# Shaping a minibinder against acetyltransferase YpeA

Our starting design was an 81-residue minibinder combining strands with a helix, and it had no settled place on its target, the bacterial acetyltransferase YpeA. Every structure here was predicted, and every effect came from a computed score for the interface rather than from an experiment.

Here was the target: MEPAPLSAIREFRPEDYETVRALWVRAGLALRPGDDLPDLLRFVERNPGLFLVAERDGEIVGTVMGADDGRRGWVYHLAVEPRLQGRGIGRRLMAEVEARLAARGVPKVNLHVAEGNERVVGFYRRLGYEPGGARMLGKYLR

And here was the starting binder: RKKLKIKVDDGAVKLIKQFPDDKGYHYLHFAVDEGLSDEERRRRIRRIVKRNNLDLEGIYRYRADGKDHYVAVVRKKRRGQ

Backbone model:
């Protein structure tokens, strides 16, 4: 049943931050440099229309962050409220951010999955993503 | 957390809302006359922040309700500075 309206997808607003941060923690995301509100505001300024939230009954139940670096699209912080996983919210968020990246002329979207997380790899494969052979290397500059 | 008292003495600028965080920053949300350029809007916000004796960390633009909004990230000045 039912009776609630379908989940809406809209852009992130700065006043969503505490709710979104809490959702990320509940969904098992580690908060890292780049996840404080000023960092997210810089992200939105550089990637307008690509930081999306899903709402259900007036509550934020999912996020996705899309980025366009001028060469490739990227997806970060796809998160869905744990008790609402498996209901297509993540798929809808990915479909929307992919459509927006495609409308900007982005030819390919990349993302990272932690090594050994085969369930999440399976999710993205069903959406048409292919595992790559390349290693990810990172370095903190601060 | 306590809201800052912000004097906005500029008819082209409206303080819409503000939020503090747990690190001493305050996020001041402004709407500015859409007839002004982005640079002029930022300059007016910088002036307001300075007149309110606040340190400015940055000004960021985002879209809401079909128009640009600006967030000034500020904190109180240290005593004696």
């Amino acid at each position: 049943m039912e009776p609630a309206p379908l989940s809406a997808i809209r852009e992130f607003r700065p006043e969503d931050y505490e709710t979104v941060r809490a959702l990320w923690v509940r969904a098992g995301l580690a908060l890292r440099p780049g996840d404080d509100l000023p960092d997210l505001l810089r992200f939105v300024e550089r990637n307008p229309g690509l930081f999306l939230v899903a709402e259900r009954d007036g509550e934020i139940v999912g996020t996705v962050m899309g980025a366009d670096d001028g060469r490739r699209g990227w997806v970060y912080h796809l998160a869905v409220e744990p008790r609402l996983q498996g209901r297509g919210i993540g798929r809808r968020l990915m479909a929307e951010v992919e459509a927006r990246l495609a409308a900007r002329g982005v030819p390919k979207v990349n993302l990272h999955v932690a090594e050994g997380n085969e369930r999440v790899v399976g999710f993205y494969r069903r959406l048409g993503y292919e595992p790559g052979g390349a290693r990810m290397l990172g370095k903190y500059l601060r | 957390r306590k809201k800052l008292k912000i004097k906005v003495d500029d008819g082209a600028v409206k303080l819409i809302k503000q939020f503090p965080d747990d690190k001493g920053y305050h996020y001041l949300h402004f709407a500015v006359d859409e007839g002004l350029s982005d640079e002029e809007r930022r300059r007016r916000i910088r002036r307001i922040v300075k007149r309110n004796n606040l340190d400015l960390e940055g000004i960021y633009r985002y879209r809401a309700d079909g128009k640009d909004h600006y967030v000034a990230v500020v904190r109180k000045k240290r005593r004696g500075q």

In each round, a script edited the best design so far, which I'll call the parent.

## Round 1: E57R and I59V

We began with E57R and I59V, both on the binder's third strand, and predicted affinity increased. The binder now took a definite position, with its Arg57 resting against target Pro38 and forming a salt bridge with target Asp39. Binder Val59 only grazed target Glu45. Replacing a negative charge with a positive one beside an aspartate plausibly helped, but the edits came together, so neither could claim the credit. Both were carried forward.

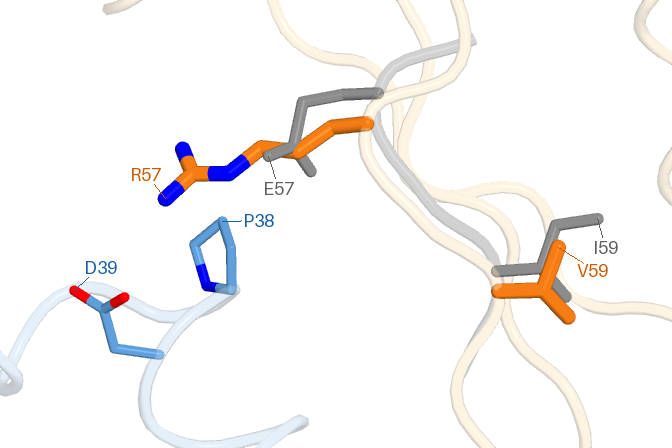
E57R and I59V are shown with target Pro38 and Asp39, with old side chains in gray, new ones in orange and target residues in blue. Here and below, any dashes link polar atoms that lie close in one sampled model; a bond that most other predictions lack is treated as absent in the text.

## Round 2: R57E and Y60L

Next came R57E and Y60L on the same strand, and predicted binding was weaker. The placement became uncertain again. In the parent, binder Tyr60 had lain against Leu41 and Arg42 on a target helix, a surface that leucine may cover less well than a broad ring. Binder Arg57 and its salt bridge were removed too, so either edit could have mattered. The parent stayed.

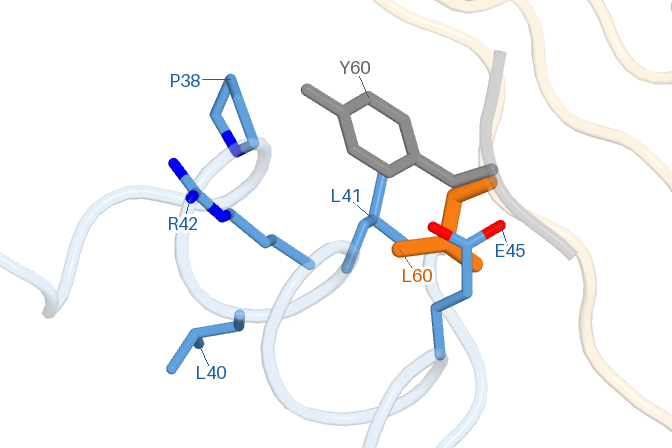
Y60L is shown with the variant laid onto the parent's pose, near target Pro38, Leu41, Arg42 and Glu45.

## Round 3: R1M

R1M, at the binder's amino terminus, left predicted affinity essentially unchanged. Neither arginine nor methionine made a lasting contact with the target from this loop position, and the edit was not kept.

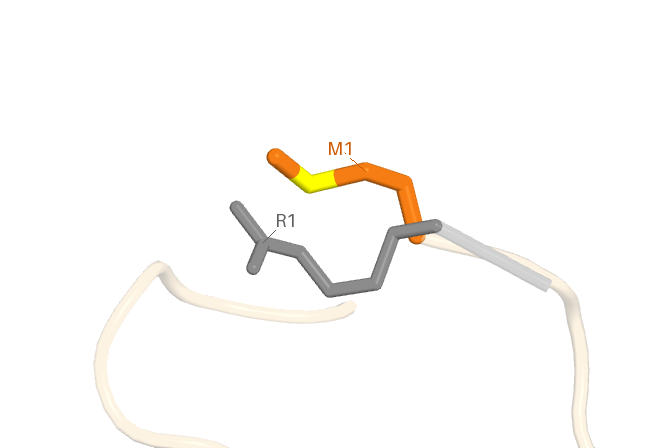
R1M is shown, with no target residue near enough to draw.

## Round 4: K17R and R42H

K17R on the first strand and R42H on the helix together had a strongly negative predicted effect. Binder Lys17 had formed a salt bridge with target Glu15, and binder Arg42 another with target Glu45. The variant could not be placed reliably. Histidine is shorter than arginine and mostly uncharged, which made it the likelier culprit, although the bulkier arginine at binder position 17 may also have fitted poorly. Both edits were dropped.

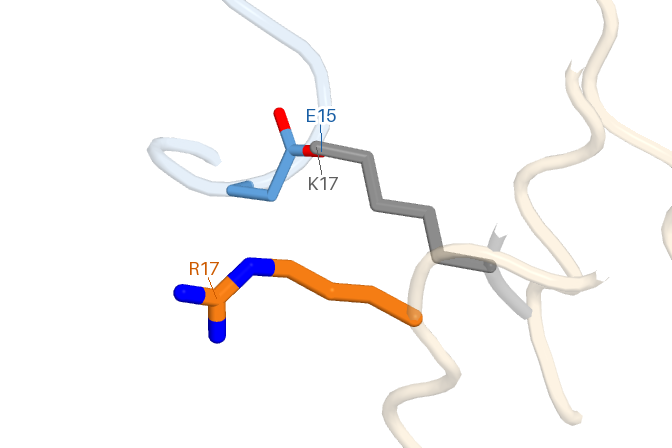
K17R is shown beside target Glu15.

## Round 5: V71A

V71A, alone on the fourth strand, was predicted to be very harmful. Binder Val71 had pressed against target Leu41, and with alanine there the binder had no clear position. This parent apparently depended on that bit of hydrophobic bulk, and the valine stayed.

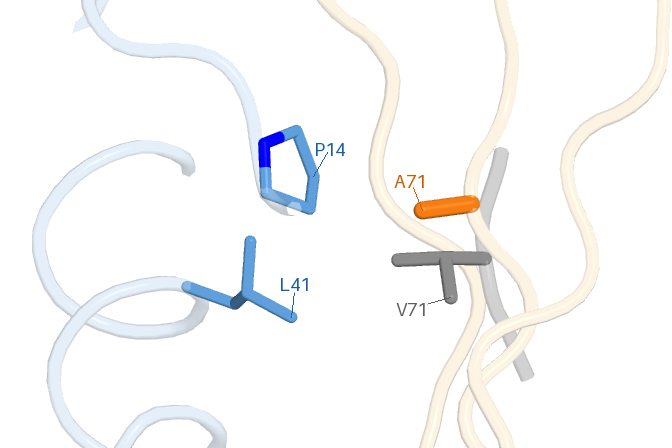
V71A is shown with target Pro14 and Leu41.

## Round 6: R63N and D65Y

With R63N on the third strand and D65Y in the following loop, the design was about level with the parent by the score. Binder position 63 brushed target Glu11 either way. Binder Asp65 had formed a salt bridge with target Arg13, whereas the tyrosine lay against that arginine and hydrogen-bonded to it. Elsewhere, binder Lys17 stopped packing against target Glu15, and binder Lys23 lost its salt bridge to target Asp36. Gains and losses may have cancelled, and the parent was retained.

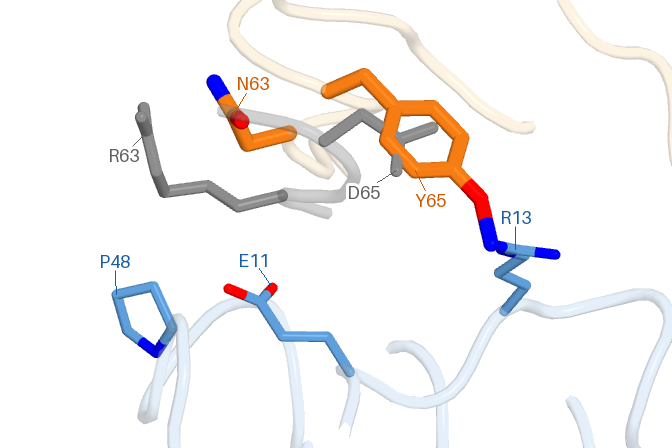
D65Y and R63N are shown with target Glu11, Arg13 and Pro48.

## Round 7: H29L

After H29L on the second strand, predicted binding was far stronger. Both histidine and leucine sat against target Pro14, but a proline ring offers a nonpolar surface, which leucine probably suited better than polar histidine did. New contacts appeared as well, with binder Ala64 meeting target Arg13 and binder Val71 reaching target Pro14. This design became the parent.

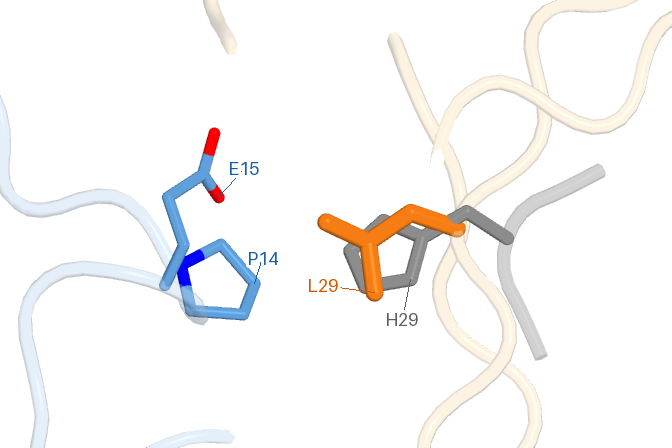
H29L is shown next to target Pro14 and Glu15.

## Round 8: R1M

R1M returned on the new parent and was predicted to be harmless, though no help. The binder's first residue still had no stable contact with the target, so the parent stood.

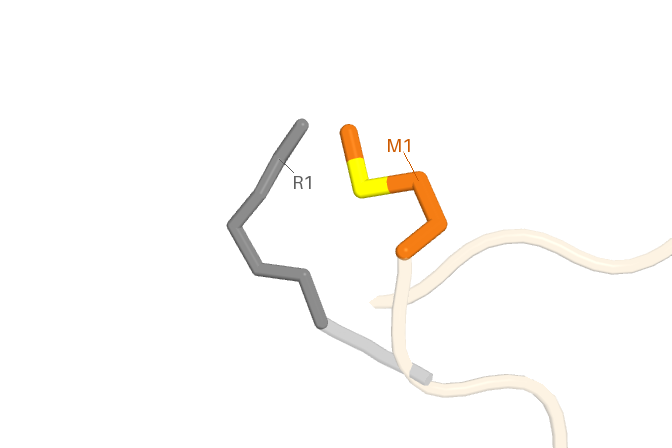
R1M is shown without target residues, since none lay close by.

## Round 9: R57E

R57E, this time alone, had a roughly neutral predicted effect. In this parent, binder Arg57 touched target Pro38 but no longer held a steady salt bridge, and glutamate gave up even that packing. The arginine therefore seemed dispensable here, whatever it had contributed earlier. The edit was not adopted.

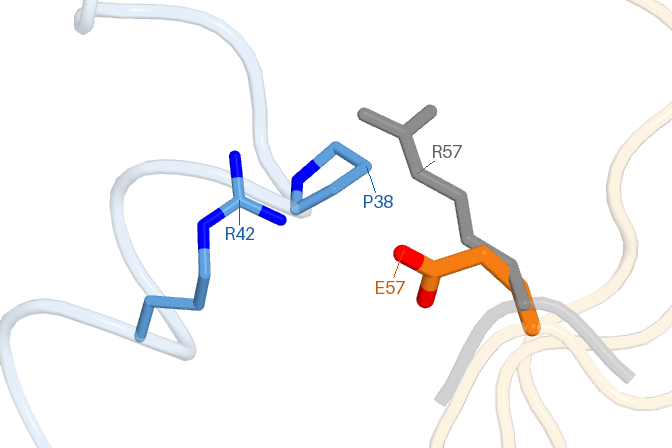
R57E is shown near target Pro38 and Arg42.

## Round 10: R63E and A64I

R63E and A64I changed neighbors on the third strand, and predicted affinity decreased sharply. Binder Arg63 had only skimmed target Glu11 and Phe12, while binder Ala64 had nestled against target Arg13. The new glutamate may have repelled target Glu11, or isoleucine may have been too large, but no trustworthy structure emerged to tell us. Neither edit was kept.

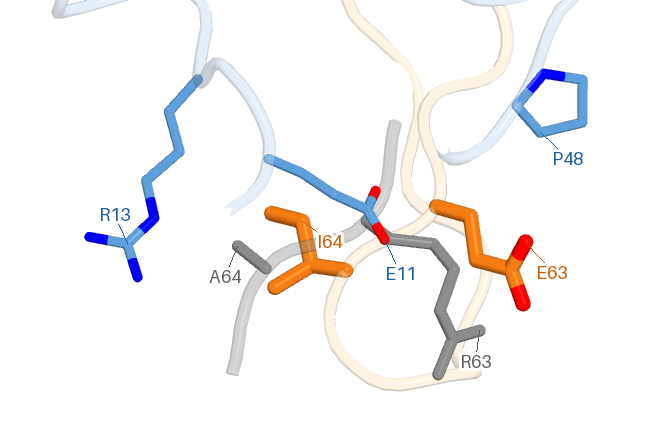
R63E and A64I are shown with target Glu11, Arg13 and Pro48.

## Round 11: Y62K, D65E and V73L

The design carrying Y62K, D65E and V73L was far inferior by the score, and its docking was uncertain. On the third strand, binder Tyr62 had covered target Pro14, so lysine put a charge where a ring had met a nonpolar surface. That was a plausible cause, but the other edits lengthened binder Asp65, the partner of target Arg13, and enlarged binder Val73, which lightly touched target Leu41. All three were discarded.

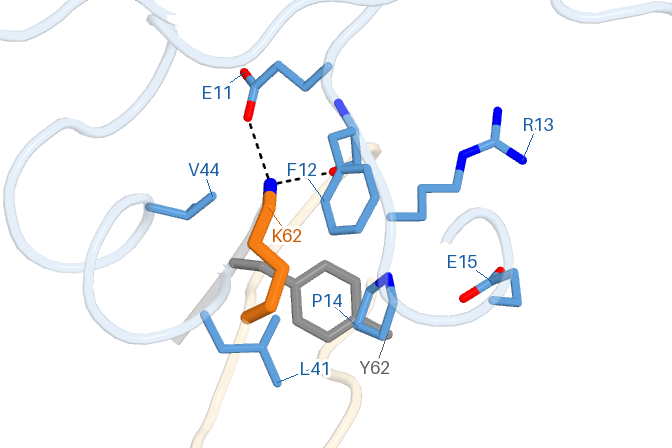
Y62K is shown among target residues including Arg13, Pro14, Leu41 and Val44.

## Round 12: R42K, Y62K and R63K

R42K, Y62K and R63K introduced three lysines, and predicted binding was much weaker. Again the binder failed to settle. The arginine replacements preserved charge, although lysine at binder position 42 might have reached target Glu45 less easily. Because Y62K was shared with the previous round, suspicion fell on losing the ring over target Pro14, without proof. The parent was unchanged.

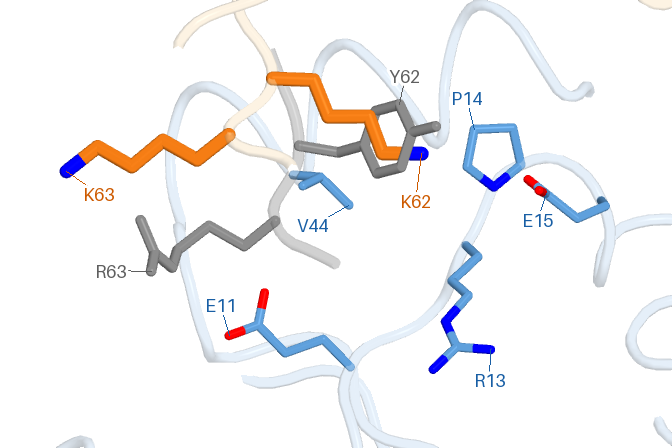
Y62K and R63K are shown with target Glu11, Arg13, Pro14, Glu15 and Val44.

## Round 13: R42H, V59R and Y62F

For R42H, V59R and Y62F, the predicted effect was large and negative. The binder shifted, with its Phe62 now against target Pro14, Leu41 and Val44. Binder His42 lost the salt bridge to target Glu45, and binder Arg59 found no regular partner.

On the first strand, binder Lys17 traded target Glu15 for Glu18, and binder Phe19 left target Pro14 and Glu15 for Tyr17. The new contacts apparently did not make up for the old arrangement, and the edits were rejected.

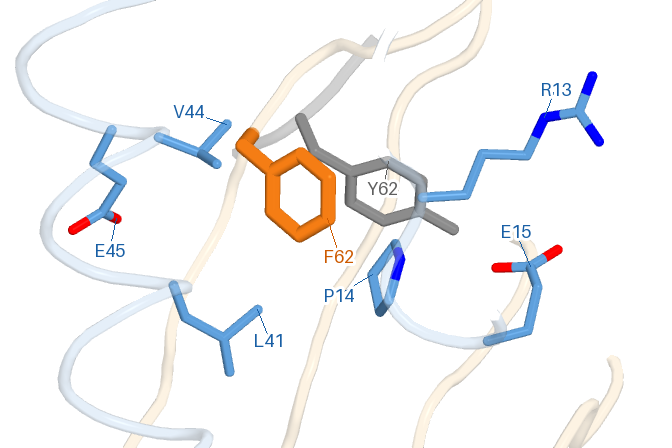
Y62F is shown among target residues including Pro14, Leu41, Val44 and Glu45.

## Round 14: F19M, V59F and D65Q

F19M, V59F and D65Q were together predicted to be severely harmful, and left no dependable placement. Binder Phe19 had spanned target Pro14, Glu15 and Leu37, which flexible methionine might do less well. Glutamine removed the charge facing target Arg13, and phenylalanine added bulk near target Glu45. Any of these could have contributed, and none went forward.

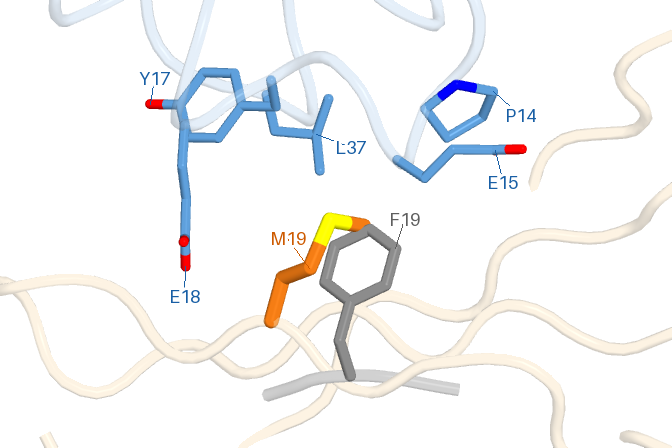
F19M is shown with target Pro14, Glu15, Tyr17, Glu18 and Leu37.

## Round 15: A64Y and V71E

With A64Y and V71E, predicted affinity decreased greatly. Binder Tyr64 lost the contact that alanine had made with target Arg13. Binder Glu71 still touched target Pro14 and Leu41, but a carboxylate against those nonpolar side chains was probably costly. Binder Leu29 also left target Pro14, binder Asp65 lost its salt bridge, and binder Asp22 approached the like-charged target Glu18. Added packing of binder Tyr60 and Arg61 against target Glu45 did not rescue the design, so the parent remained.

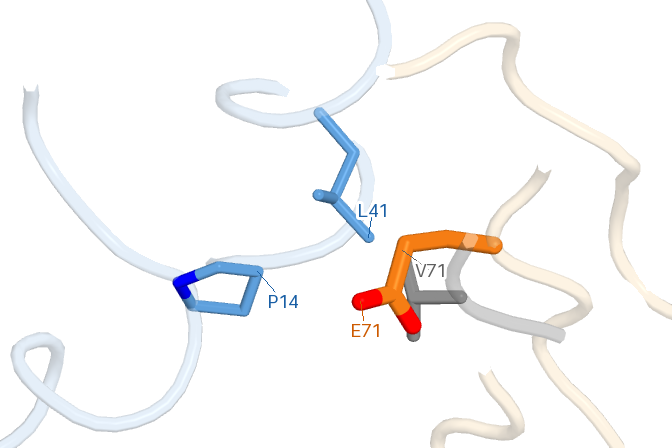
V71E is shown beside target Pro14 and Leu41.

## Round 16: R1M, A12L and V71A

R1M, A12L and V71A gave a design that was superior by the score, and it became the parent. Binder loop positions 1 and 12 had no consistent target contact before or after, while binder Ala71 kept target Leu41 and lost target Pro14. These contacts did not explain the gain.

Recall that V71A was predicted to be very harmful in round 5. Perhaps binder Leu29 now secured target Pro14 well enough to make valine unnecessary, or perhaps the accompanying edits compensated.

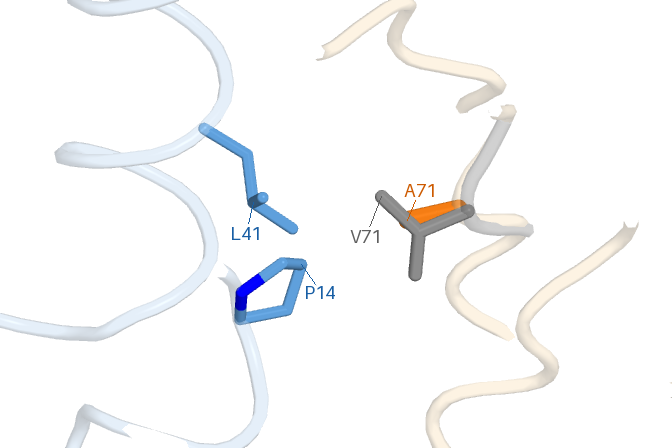
V71A is shown near target Pro14 and Leu41.

## Round 17: K14Y and R57E

K14Y on the first strand, paired with R57E, made no appreciable difference to predicted binding. Binder position 14 did not engage the target with either side chain, and binder position 57 again gave up target Pro38 at little apparent cost. The parent was kept.

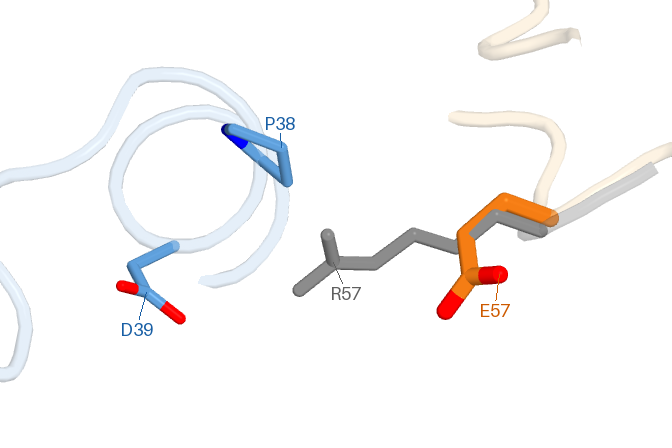
R57E is shown with target Pro38 and Asp39.

## What the predictions favored

The best design came from round 16 and carried R1M, A12L, H29L, E57R, I59V and V71A. It was far superior to the start by the score, and its interface was predicted with confidence.

Its sequence was: MKKLKIKVDDGLVKLIKQFPDDKGYHYLLFAVDEGLSDEERRRRIRRIVKRNNLDLRGVYRYRADGKDHYAAVVRKKRRGQ

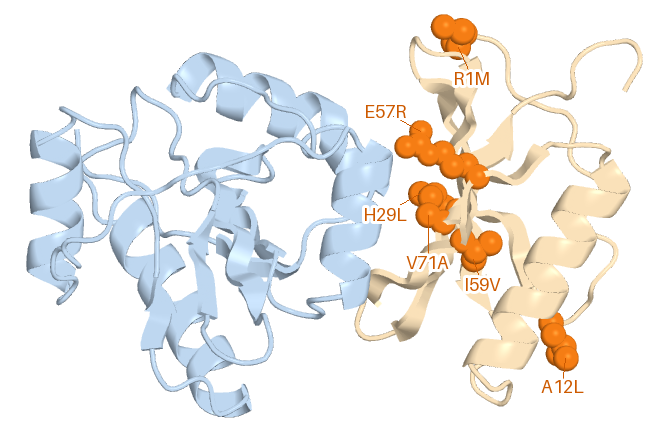
The whole final complex is shown with the target in pale blue, the binder in pale orange and side chains that differ from the start as orange spheres.

So what did this target want? The predictions favored nonpolar and aromatic cover for its loop residue Pro14 and the helical surface around its Leu41. Binder Phe19, Leu29 and Tyr62 gathered around target Pro14, with the leucine providing the clearest gain from a single edit. Binder Tyr60 and Ala71 met target Leu41, as did binder Tyr27, which was never edited and also covered target Leu37 and Pro38. Binder position 71 seemed to suit a small nonpolar residue, with valine or alanine depending on the rest of the design.

Around that patch, the favored design matched charges: binder Arg42 with target Glu45, binder Lys23 with target Asp36, and binder Asp65 with target Arg13, though a tyrosine was tolerated in place of that aspartate. Binder Arg61 added a backbone hydrogen bond to target Glu45, and small binder Ala64 fitted against target Arg13. Binder Arg57 appeared optional once Leu29 was present.

The warnings came mostly from combined edits, so they remained inferences. The predictions favored keeping arginine at binder position 42 and the rings at 19, 60 and 62, avoiding bulk at 64, and keeping charge away from 62 and 71, where the binder faced the target's nonpolar patch.